TrfB repressor domain and an antibody Fv: working through the interface one variant at a time

The target is the TrfB transcriptional repressor protein domain-containing protein from Burkholderiaceae.

Target sequence: MADIDALSPALLTEHEFDLAIVGRRFSEGNVALAKIVLCQGTPVIAVANEHGVPRQQLHRVVDSILSAHRAQARIPDNWVRATVVGPPAEVKKFNARMENLLRKLRK

Starting antibody Fv, with heavy chain HC and light chain LC each numbered sequentially: VH: QVQLQQSGADLVRPGASVKLSCTASGFLFSVSTIHWVKQRPEQGLEWIGRIFALNGNTKYAPKFQDKATLTADTSSNTAYLQLSSLTSEDTAVYYCGRSAFISSWGQGTTLTVSS VL: DIVMTQSQKLMSTSVGDRVSITCKASQIIDKNLAWYQQKPGQSPKPLIYLASNRFTGVPDRFTGSGSGTDFTLTINNVQSDDLADYFCLQTNNVRRTFGAGTKLELK

This is the structural model for those sequences.
Amino acid sequence: MADIDALSPALLTEHEFDLAIVGRRFSEGNVALAKIVLCQGTPVIAVANEHGVPRQQLHRVVDSILSAHRAQARIPDNWVRATVVGPPAEVKKFNARMENLLRKLRK
Amino acid sequence: QVQLQQSGADLVRPGASVKLSCTASGFLFSVSTIHWVKQRPEQGLEWIGRIFALNGNTKYAPKFQDKATLTADTSSNTAYLQLSSLTSEDTAVYYCGRSAFISSWGQGTTLTVSS
Amino acid sequence: DIVMTQSQKLMSTSVGDRVSITCKASQIIDKNLAWYQQKPGQSPKPLIYLASNRFTGVPDRFTGSGSGTDFTLTINNVQSDDLADYFCLQTNNVRRTFGAGTKLELK
Repeated sequence: MADIDALSPALLTEHEFDLAIVGRRFSEGNVALAKIVLCQGTPVIAVANEHGVPRQQLHRVVDSILSAHRAQARIPDNWVRATVVGPPAEVKKFNARMENLLRKLRK
Repeated sequence: QVQLQQSGADLVRPGASVKLSCTASGFLFSVSTIHWVKQRPEQGLEWIGRIFALNGNTKYAPKFQDKATLTADTSSNTAYLQLSSLTSEDTAVYYCGRSAFISSWGQGTTLTVSS
Repeated sequence: DIVMTQSQKLMSTSVGDRVSITCKASQIIDKNLAWYQQKPGQSPKPLIYLASNRFTGVPDRFTGSGSGTDFTLTINNVQSDDLADYFCLQTNNVRRTFGAGTKLELK
């Protein structure tokens, strides 16, 4: 969790964020604010104050999205971690295939 | 590198309108908040308002509610400040700034309202 | 709206001194306060956020303190480069407000 009183590095990439919210019911407003926190590293208190929303409400949304990300990031024991080097488009395709395979295995 | 590039100095007549621009680079504009600040000679900084680029949501200081209109164009990474019914009181330097703590500032645009 | 008061408009100092610039809020704002430095012809430069956190690149001779309504920016070992205007900004409310500023000059 980002330090509520300090600027921090982003915890998620936009891609990781977008995946974490797939199929979940978050309001557009909450998603937008949580993206500032998680993808830009702005403290929850600063975002809440800037947009006039309750700090605890935003904190709960951020925690929910982080929890969803962690659940999706779990990898089966029999999968291996490897570094892939190649053309950007091919690396993107490979990563998308692995994410899809992981999703199917969890069903 | 975060940059906010503002439009050049402008000289306008009283009663006219003007649209000042602030073009962003080096950060994700679409989920950014852009603040606008006025500074008159020998006076302090006045917060005009802010816009959330993603959805266009705005908030203004009461003094500027009927004077200023903030817009943003995510396709060009540009925020705009429109000032209407200009008077000599609108002669000032106008800054745009990024984020909740206004951590990055543009270079400022000098507006002169003169008959 | 929250009024931010910097009671001293002008302060005189000498190189090497310690200077304290104050800012008072008209209501409780917890630690939601930022400090800026501005030199003639330049944009404001950020110094402190959330009362006491330095922005990246700000020398450690600049320290911020306070909470609630009373805040202080302290400059230790003043350098000639520190001669500028200093403004506080409350970040508690969506509607931001600045203090009127304090000019720091050489004796």

All the structures and all the shifts in binding described here were computed, not measured at the bench.

1. The first variant made a single change in CDR-H2, HC Arg50→Lys. In the starting design, which served as the first template, the Arg50 side chain hydrogen-bonded to the backbone of target Glu50. The variant came out behind in the prediction, so Arg50 stayed. The model gave no trustworthy placement for Lys50. Both side chains are positively charged, so loss of charge can't be the explanation, and the contacts don't supply another.

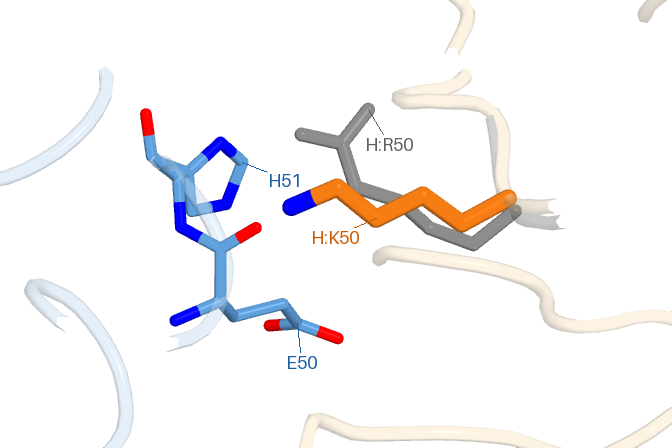
Close-up of HC Arg50→Lys laid onto the earlier design's pose, with the old side chain in gray, the new one in orange and target Glu50 and His51 in blue. Dashes in these pictures mark polar contacts in a single prediction; the text counts only contacts that most of the models share.

2. Next came HC Arg50→Tyr together with LC Leu50→Ser in CDR-L2. Arg50 held the backbone of target Glu50 as before, while LC Leu50 packed against target Asp5. This pair also came out behind in the prediction, and the template didn't change. Neither new residue could be placed reliably. Tyr50 gives up a positive charge beside an acidic residue, which probably didn't help, but the Leu50 change may have contributed too.

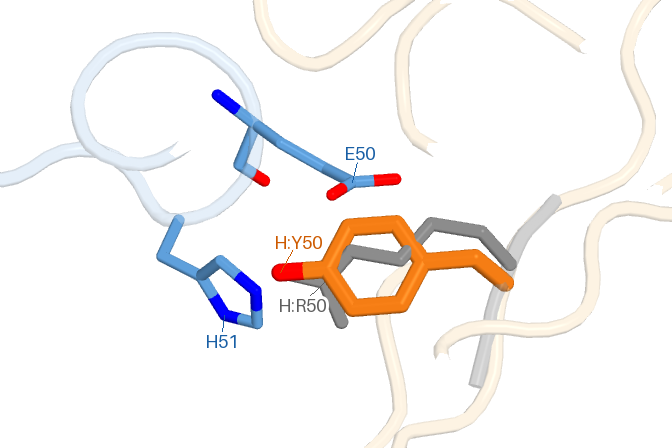
Close-up of HC Arg50→Tyr laid onto the earlier design's pose, with target Glu50 and His51.

3. This variant combined HC Thr33→Ser in CDR-H1, HC Phe52→Glu in CDR-H2 and LC Asn92→Lys in CDR-L3. Thr33 hydrogen-bonded to and packed on target Glu50. Phe52 lay over target Ala32, Ile36 and His51, and LC Asn92 only grazed target Asn49. In the prediction the trio came out behind and was dropped. No dependable position emerged for any of the three. A likely problem is Glu52, which puts a charge where an aromatic ring had covered nonpolar Ala32 and Ile36, though the three effects can't be separated.

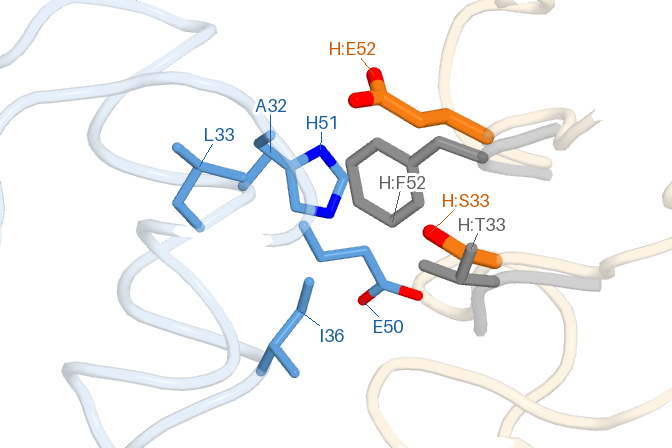
Close-up of HC Phe52→Glu and Thr33→Ser laid onto the earlier design's pose, with target Ala32, Leu33, Ile36, Glu50 and His51.

4. Two CDR-H1 changes were made here, HC Leu28→Asn and HC Val31→Ile. Leu28 packed on target Glu14, and its backbone hydrogen-bonded to target Gln40. Val31 packed on target Lys35 and Gln40. The variant came out ahead in the prediction, and both changes joined the template. Asn28 now hydrogen-bonded to Glu14 while still packing on it, and Ile31 reached Ala32, Lys35 and Ile36. LC Leu50 also shifted onto target Pro43 and Ile45, while HC Ser32 lost its hydrogen bond to Gln40. A plausible reading is that a polar side chain suits acidic Glu14 and a larger nonpolar one suits Ala32 and Ile36, but the pair was only tested together.

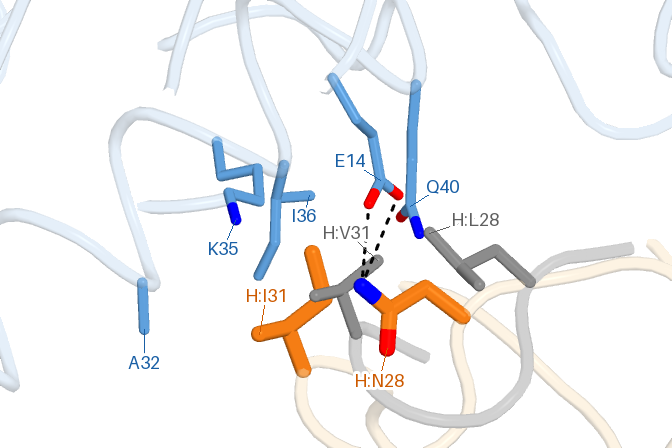
Close-up of HC Val31→Ile and Leu28→Asn, with target Glu14, Ala32, Lys35, Ile36 and Gln40.

5. With Asn28 and Ile31 in place, the next variant carried HC Ser32→Tyr in CDR-H1 plus LC Thr91→Gln and LC Asn92→Gln in CDR-L3. All three original residues were marginal: Ser32 sat at the edge of target Gln40, and the two light-chain residues just met target Asn49. Even so, the variant came out far behind in the prediction, and none of it was kept. The model couldn't settle the new side chains. Tyr32 is much bulkier than Ser and may have crowded the site, but the light-chain changes could share the blame.

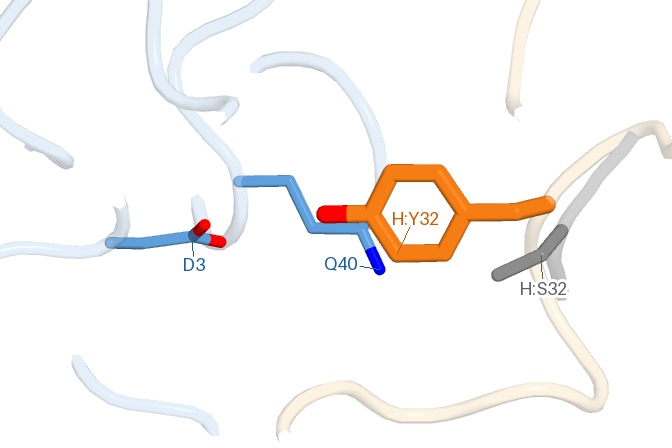
Close-up of HC Ser32→Tyr laid onto the earlier design's pose, with target Asp3 and Gln40.

6. Here HC Ala100→Met in CDR-H3 was joined by LC Tyr49→Arg in the framework and LC Arg96→Ala in CDR-L3. Ala100 packed on target Ala46 and Glu50, and its backbone hydrogen-bonded to Glu50. The Tyr49 side chain packed on target Leu7 and hydrogen-bonded to that residue's backbone. Arg96 made slight contact with target Asn49 and Glu50. The variant came out far behind in the prediction, leaving the template alone. None of the replacements had a pose worth trusting. Swapping an aromatic ring for a charged chain against Leu7 is one probable cost among three possible ones.

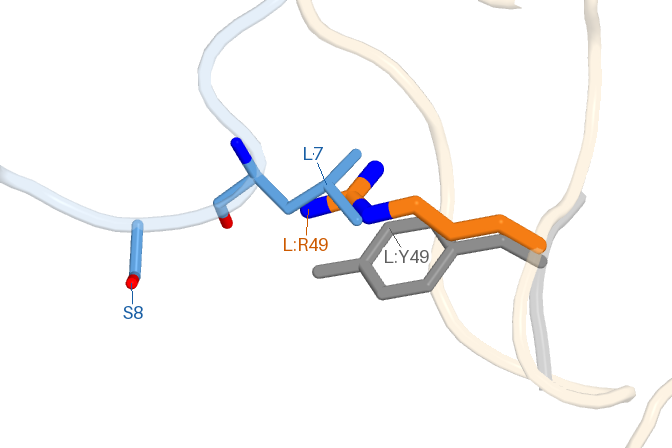
Close-up of LC Tyr49→Arg laid onto the earlier design's pose, with target Leu7 and Ser8.

7. A gentler change at the same framework position, LC Tyr49→Phe, was paired with HC Ser32→Lys. Tyr49 had the contacts with Leu7 just described, and Ser32 had only its faint touch on Gln40. This one came out behind in the prediction, and both original residues stayed. Neither replacement was placed with confidence. Phe keeps the ring but has no hydroxyl, so it can't form the side-chain hydrogen bond to Leu7's backbone. That may explain part of the loss, though Lys32 can't be cleared.

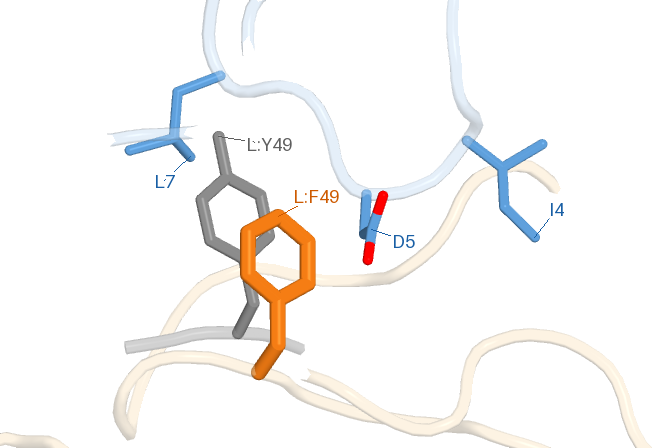
Close-up of LC Tyr49→Phe, with target Ile4, Asp5 and Leu7.

8. The only change this time was LC Val94→Gln in CDR-L3. On the template, Val94 packed on target Glu50. The variant came out ahead in the prediction, and Gln94 was carried forward. Its side chain hydrogen-bonded to the backbone of Glu50 and His51 and packed on Glu50, His51 and Gly52. Nearby, LC Arg96 gained a salt bridge with Glu50, while the backbone hydrogen bond from HC Ala100 to Glu50 disappeared. Since nothing else was altered, the gain belongs to this change. Gln probably works because it can hydrogen-bond to exposed backbone, which Val's side chain can't do.

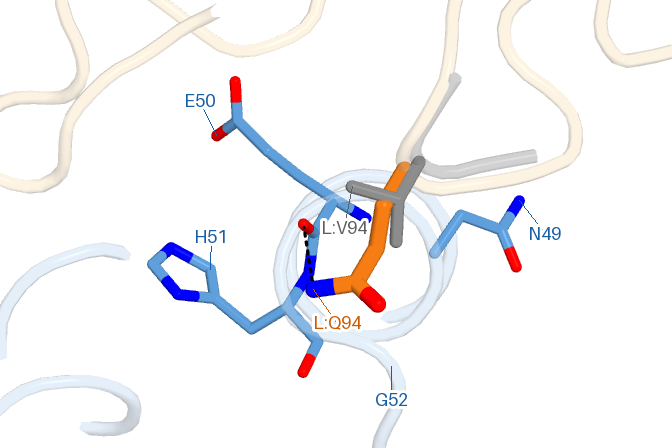
Close-up of LC Val94→Gln, with target Asn49, Glu50, His51 and Gly52.

9. This variant held HC Phe52→Val, HC Ser99→Gly in CDR-H3 and LC Asn32→Asp in CDR-L1. Phe52 covered target Ala32, Ile36 and His51, Ser99 scarcely met Glu50, and LC Asn32 hydrogen-bonded to target Asn49. The combination came out far behind in the prediction and went no further. Its new side chains had no reliable positions. Val is nonpolar like Phe but smaller and without a ring, so thinner cover over that patch is a reasonable suspicion, not a proven cause.

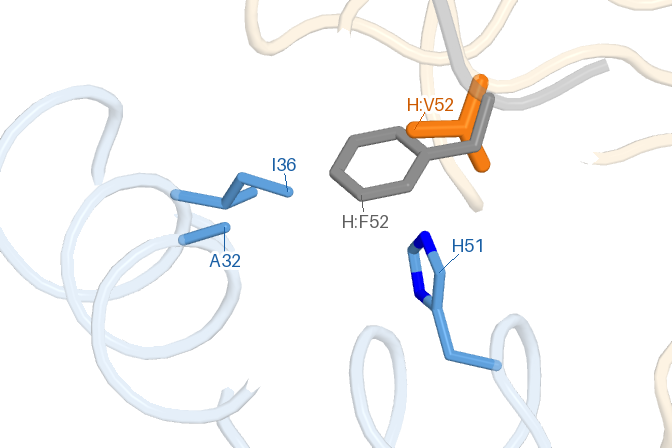
Close-up of HC Phe52→Val, with target Ala32, Ile36 and His51.

10. LC Asn92→Lys was now tried by itself. Asn92 sat at the rim of the interface, only just meeting target Asn49. The variant came out level with the template in the prediction, and Asn92 was retained. Lys92 made the same faint contact, although the modelled salt bridge between LC Arg96 and Glu50 was gone. A residue with so little contact probably has little influence either way.

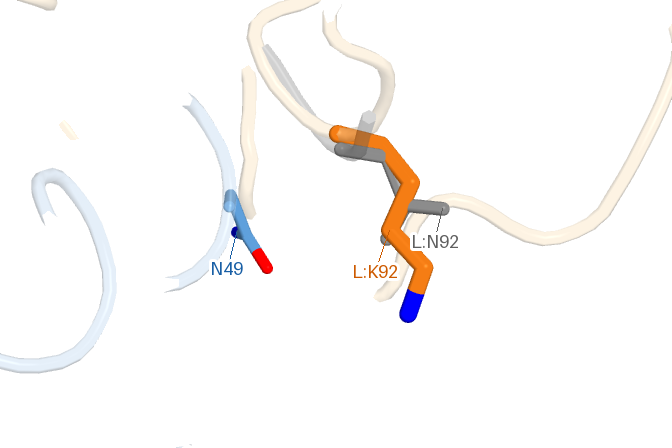
Close-up of LC Asn92→Lys, with target Asn49.

11. HC Arg50→Lys returned, this time with LC Asn32→Asp. Arg50 still hydrogen-bonded through its side chain to the backbone of Glu50, and Asn32 to Asn49. The pair came out ahead in the prediction, and both changes entered the template. Lys50 kept the hydrogen bond and also packed on Glu50, while Asp32 kept its bond to Asn49. Elsewhere, HC Phe52 lost its contact with Ile36. Lys50 alone had fallen behind on the starting design, so its value may depend on the surrounding sequence or on Asp32. The contacts don't say which.

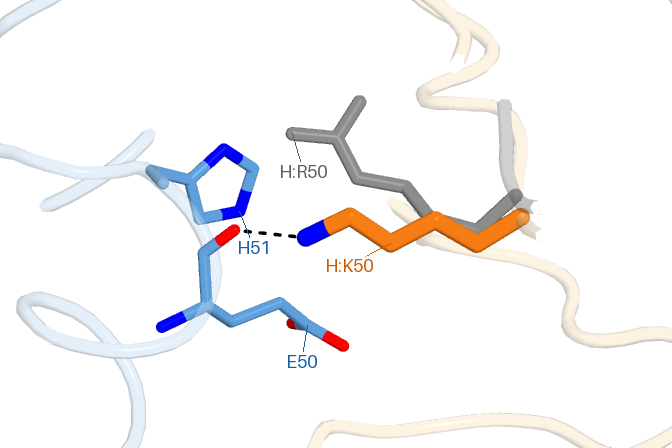
Close-up of HC Arg50→Lys, with target Glu50 and His51.

12. HC Ala100→Val and LC Phe55→Tyr in CDR-L2 came next. Ala100 packed on Ala46 and Glu50, and Phe55 packed on Leu7. The variant came out behind in the prediction, so both originals remained. On paper the contacts had grown: Val100 added target Thr42, Tyr55 added target Ile4, and HC Lys50 formed a salt bridge with Glu50. HC Phe101 did lose Pro43, but the contact picture doesn't really account for the result.

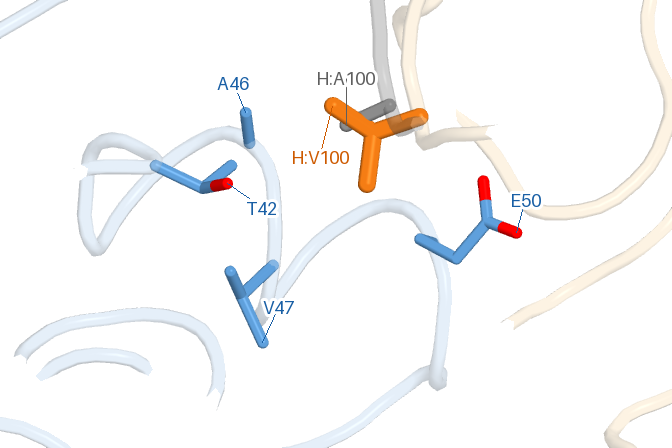
Close-up of HC Ala100→Val, with target Thr42, Ala46, Val47 and Glu50.

13. Three changes went in together: HC Ser99→Gly and HC Phe101→Leu in CDR-H3, and LC Asn92→Lys. Phe101 packed on target Leu7, Pro43 and Ala46, while Ser99 and Asn92 had only fleeting contacts with Glu50 and Asn49. The variant came out ahead in the prediction, and all three were adopted. Leu101 held on to Pro43 and Ala46 but let go of Leu7, and LC Gln94 packed on Glu50 again. Gly99 and Lys92 touched the target as little as their predecessors. These contacts don't reveal where the gain came from.

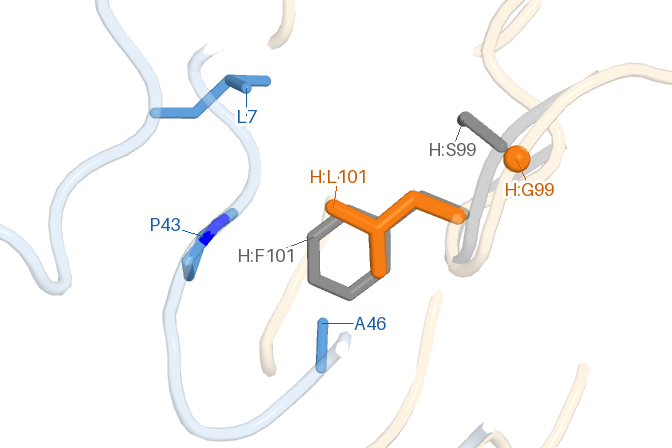
Close-up of HC Phe101→Leu and Ser99→Gly, with target Leu7, Pro43 and Ala46.

14. HC Asn28→Tyr was combined with HC Ala100→Gly. Asn28 hydrogen-bonded to and packed on Glu14. Ala100 packed on Ala46 and Glu50, with its backbone hydrogen-bonded to Glu50. The variant came out far behind in the prediction, and the template kept Asn28 and Ala100. Neither Tyr28 nor Gly100 was modelled dependably. Gly has no side chain to pack on Ala46, which may have hurt, but bulky Tyr28 is an equally open suspect.

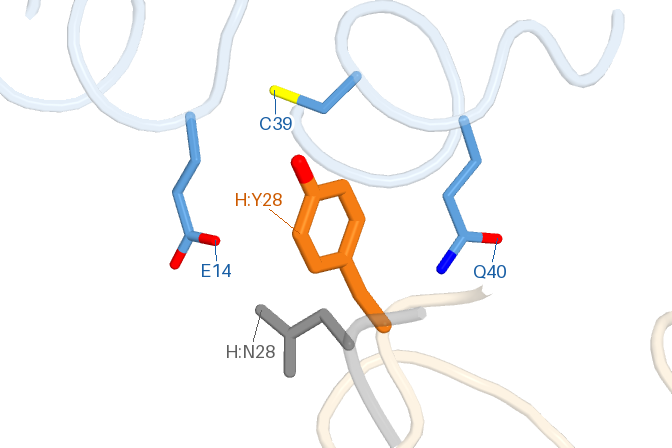
Close-up of HC Asn28→Tyr, with target Glu14, Cys39 and Gln40.

15. The last variant changed HC Ile31→Thr, HC Ser32→Thr and HC Phe52→Ser. Ile31 packed on Ala32, Lys35 and Ile36, Phe52 packed on His51, and Ser32 lay beside Gln40 with minimal contact. It came out far behind in the prediction and was set aside, with no reliable pose for the new residues. Replacing two nonpolar side chains with smaller, polar ones probably stripped cover from the helix, though the shares can't be divided.

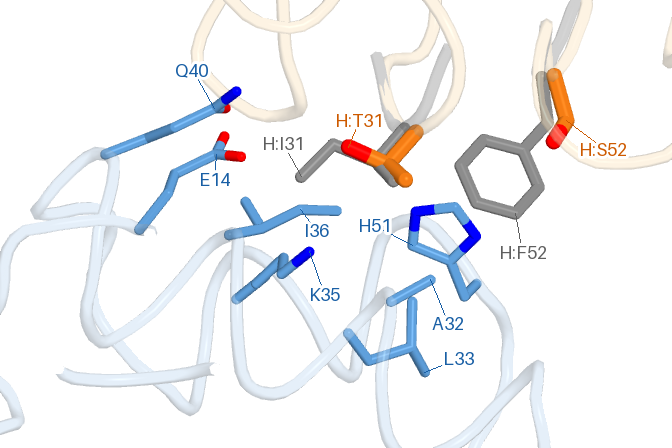
Close-up of HC Ile31→Thr and Phe52→Ser laid onto the earlier design's pose, with target Glu14, Ala32, Leu33, Lys35, Ile36, Gln40 and His51.

The best design overall was the variant from paragraph 13, which came out far ahead of the starting design in the prediction. It carries HC Asn28, Ile31, Lys50, Gly99 and Leu101, and LC Asp32, Lys92 and Gln94.

Final design: VH: QVQLQQSGADLVRPGASVKLSCTASGFNFSISTIHWVKQRPEQGLEWIGKIFALNGNTKYAPKFQDKATLTADTSSNTAYLQLSSLTSEDTAVYYCGRGALISSWGQGTTLTVSS VL: DIVMTQSQKLMSTSVGDRVSITCKASQIIDKDLAWYQQKPGQSPKPLIYLASNRFTGVPDRFTGSGSGTDFTLTINNVQSDDLADYFCLQTKNQRRTFGAGTKLELK

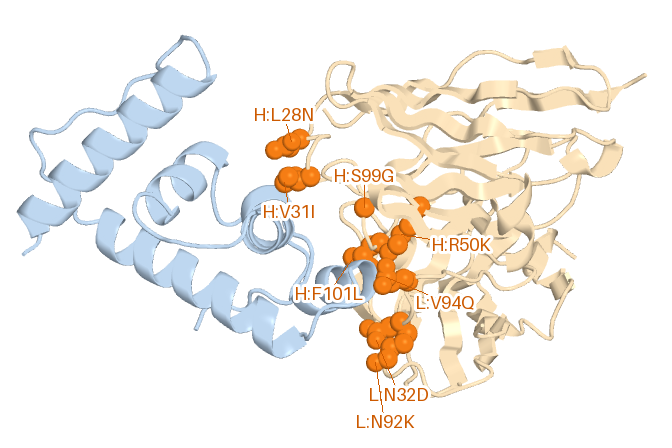
The whole final complex, with the target in pale blue, the binder in pale orange and the side chains that differ from the start as orange spheres.

What does this target want from a binder? The predictions favor a nonpolar side chain at HC 31 over Ala32, Lys35 and Ile36, and Phe at HC 52 near His51; Glu, Val and Ser at 52 all sat in losing combinations. At HC 28, Asn suits acidic Glu14, while Tyr appeared only in a variant that fell far behind.

Glu50 is the hub. HC Thr33, His35 and Lys50 and LC Gln94 and Arg96 all engage it, so polar or positively charged side chains fit there. Gln94 has the clearest support, having been tested alone. Lys50 is favored only in its later context. HC Ala100 is best left alone, since Met, Val and Gly all came in losing sets.

Around Leu7 and Pro43, keep LC Tyr49, with both its ring and its hydroxyl, along with LC Leu50 and Phe55. Leu works at HC 101, though its own share of the gain is unknown. LC 92 looks tolerant of Lys. Avoid bulk or charge at HC 32, where Tyr and Lys both featured in losing variants, and avoid trimming the nonpolar cover over the helix.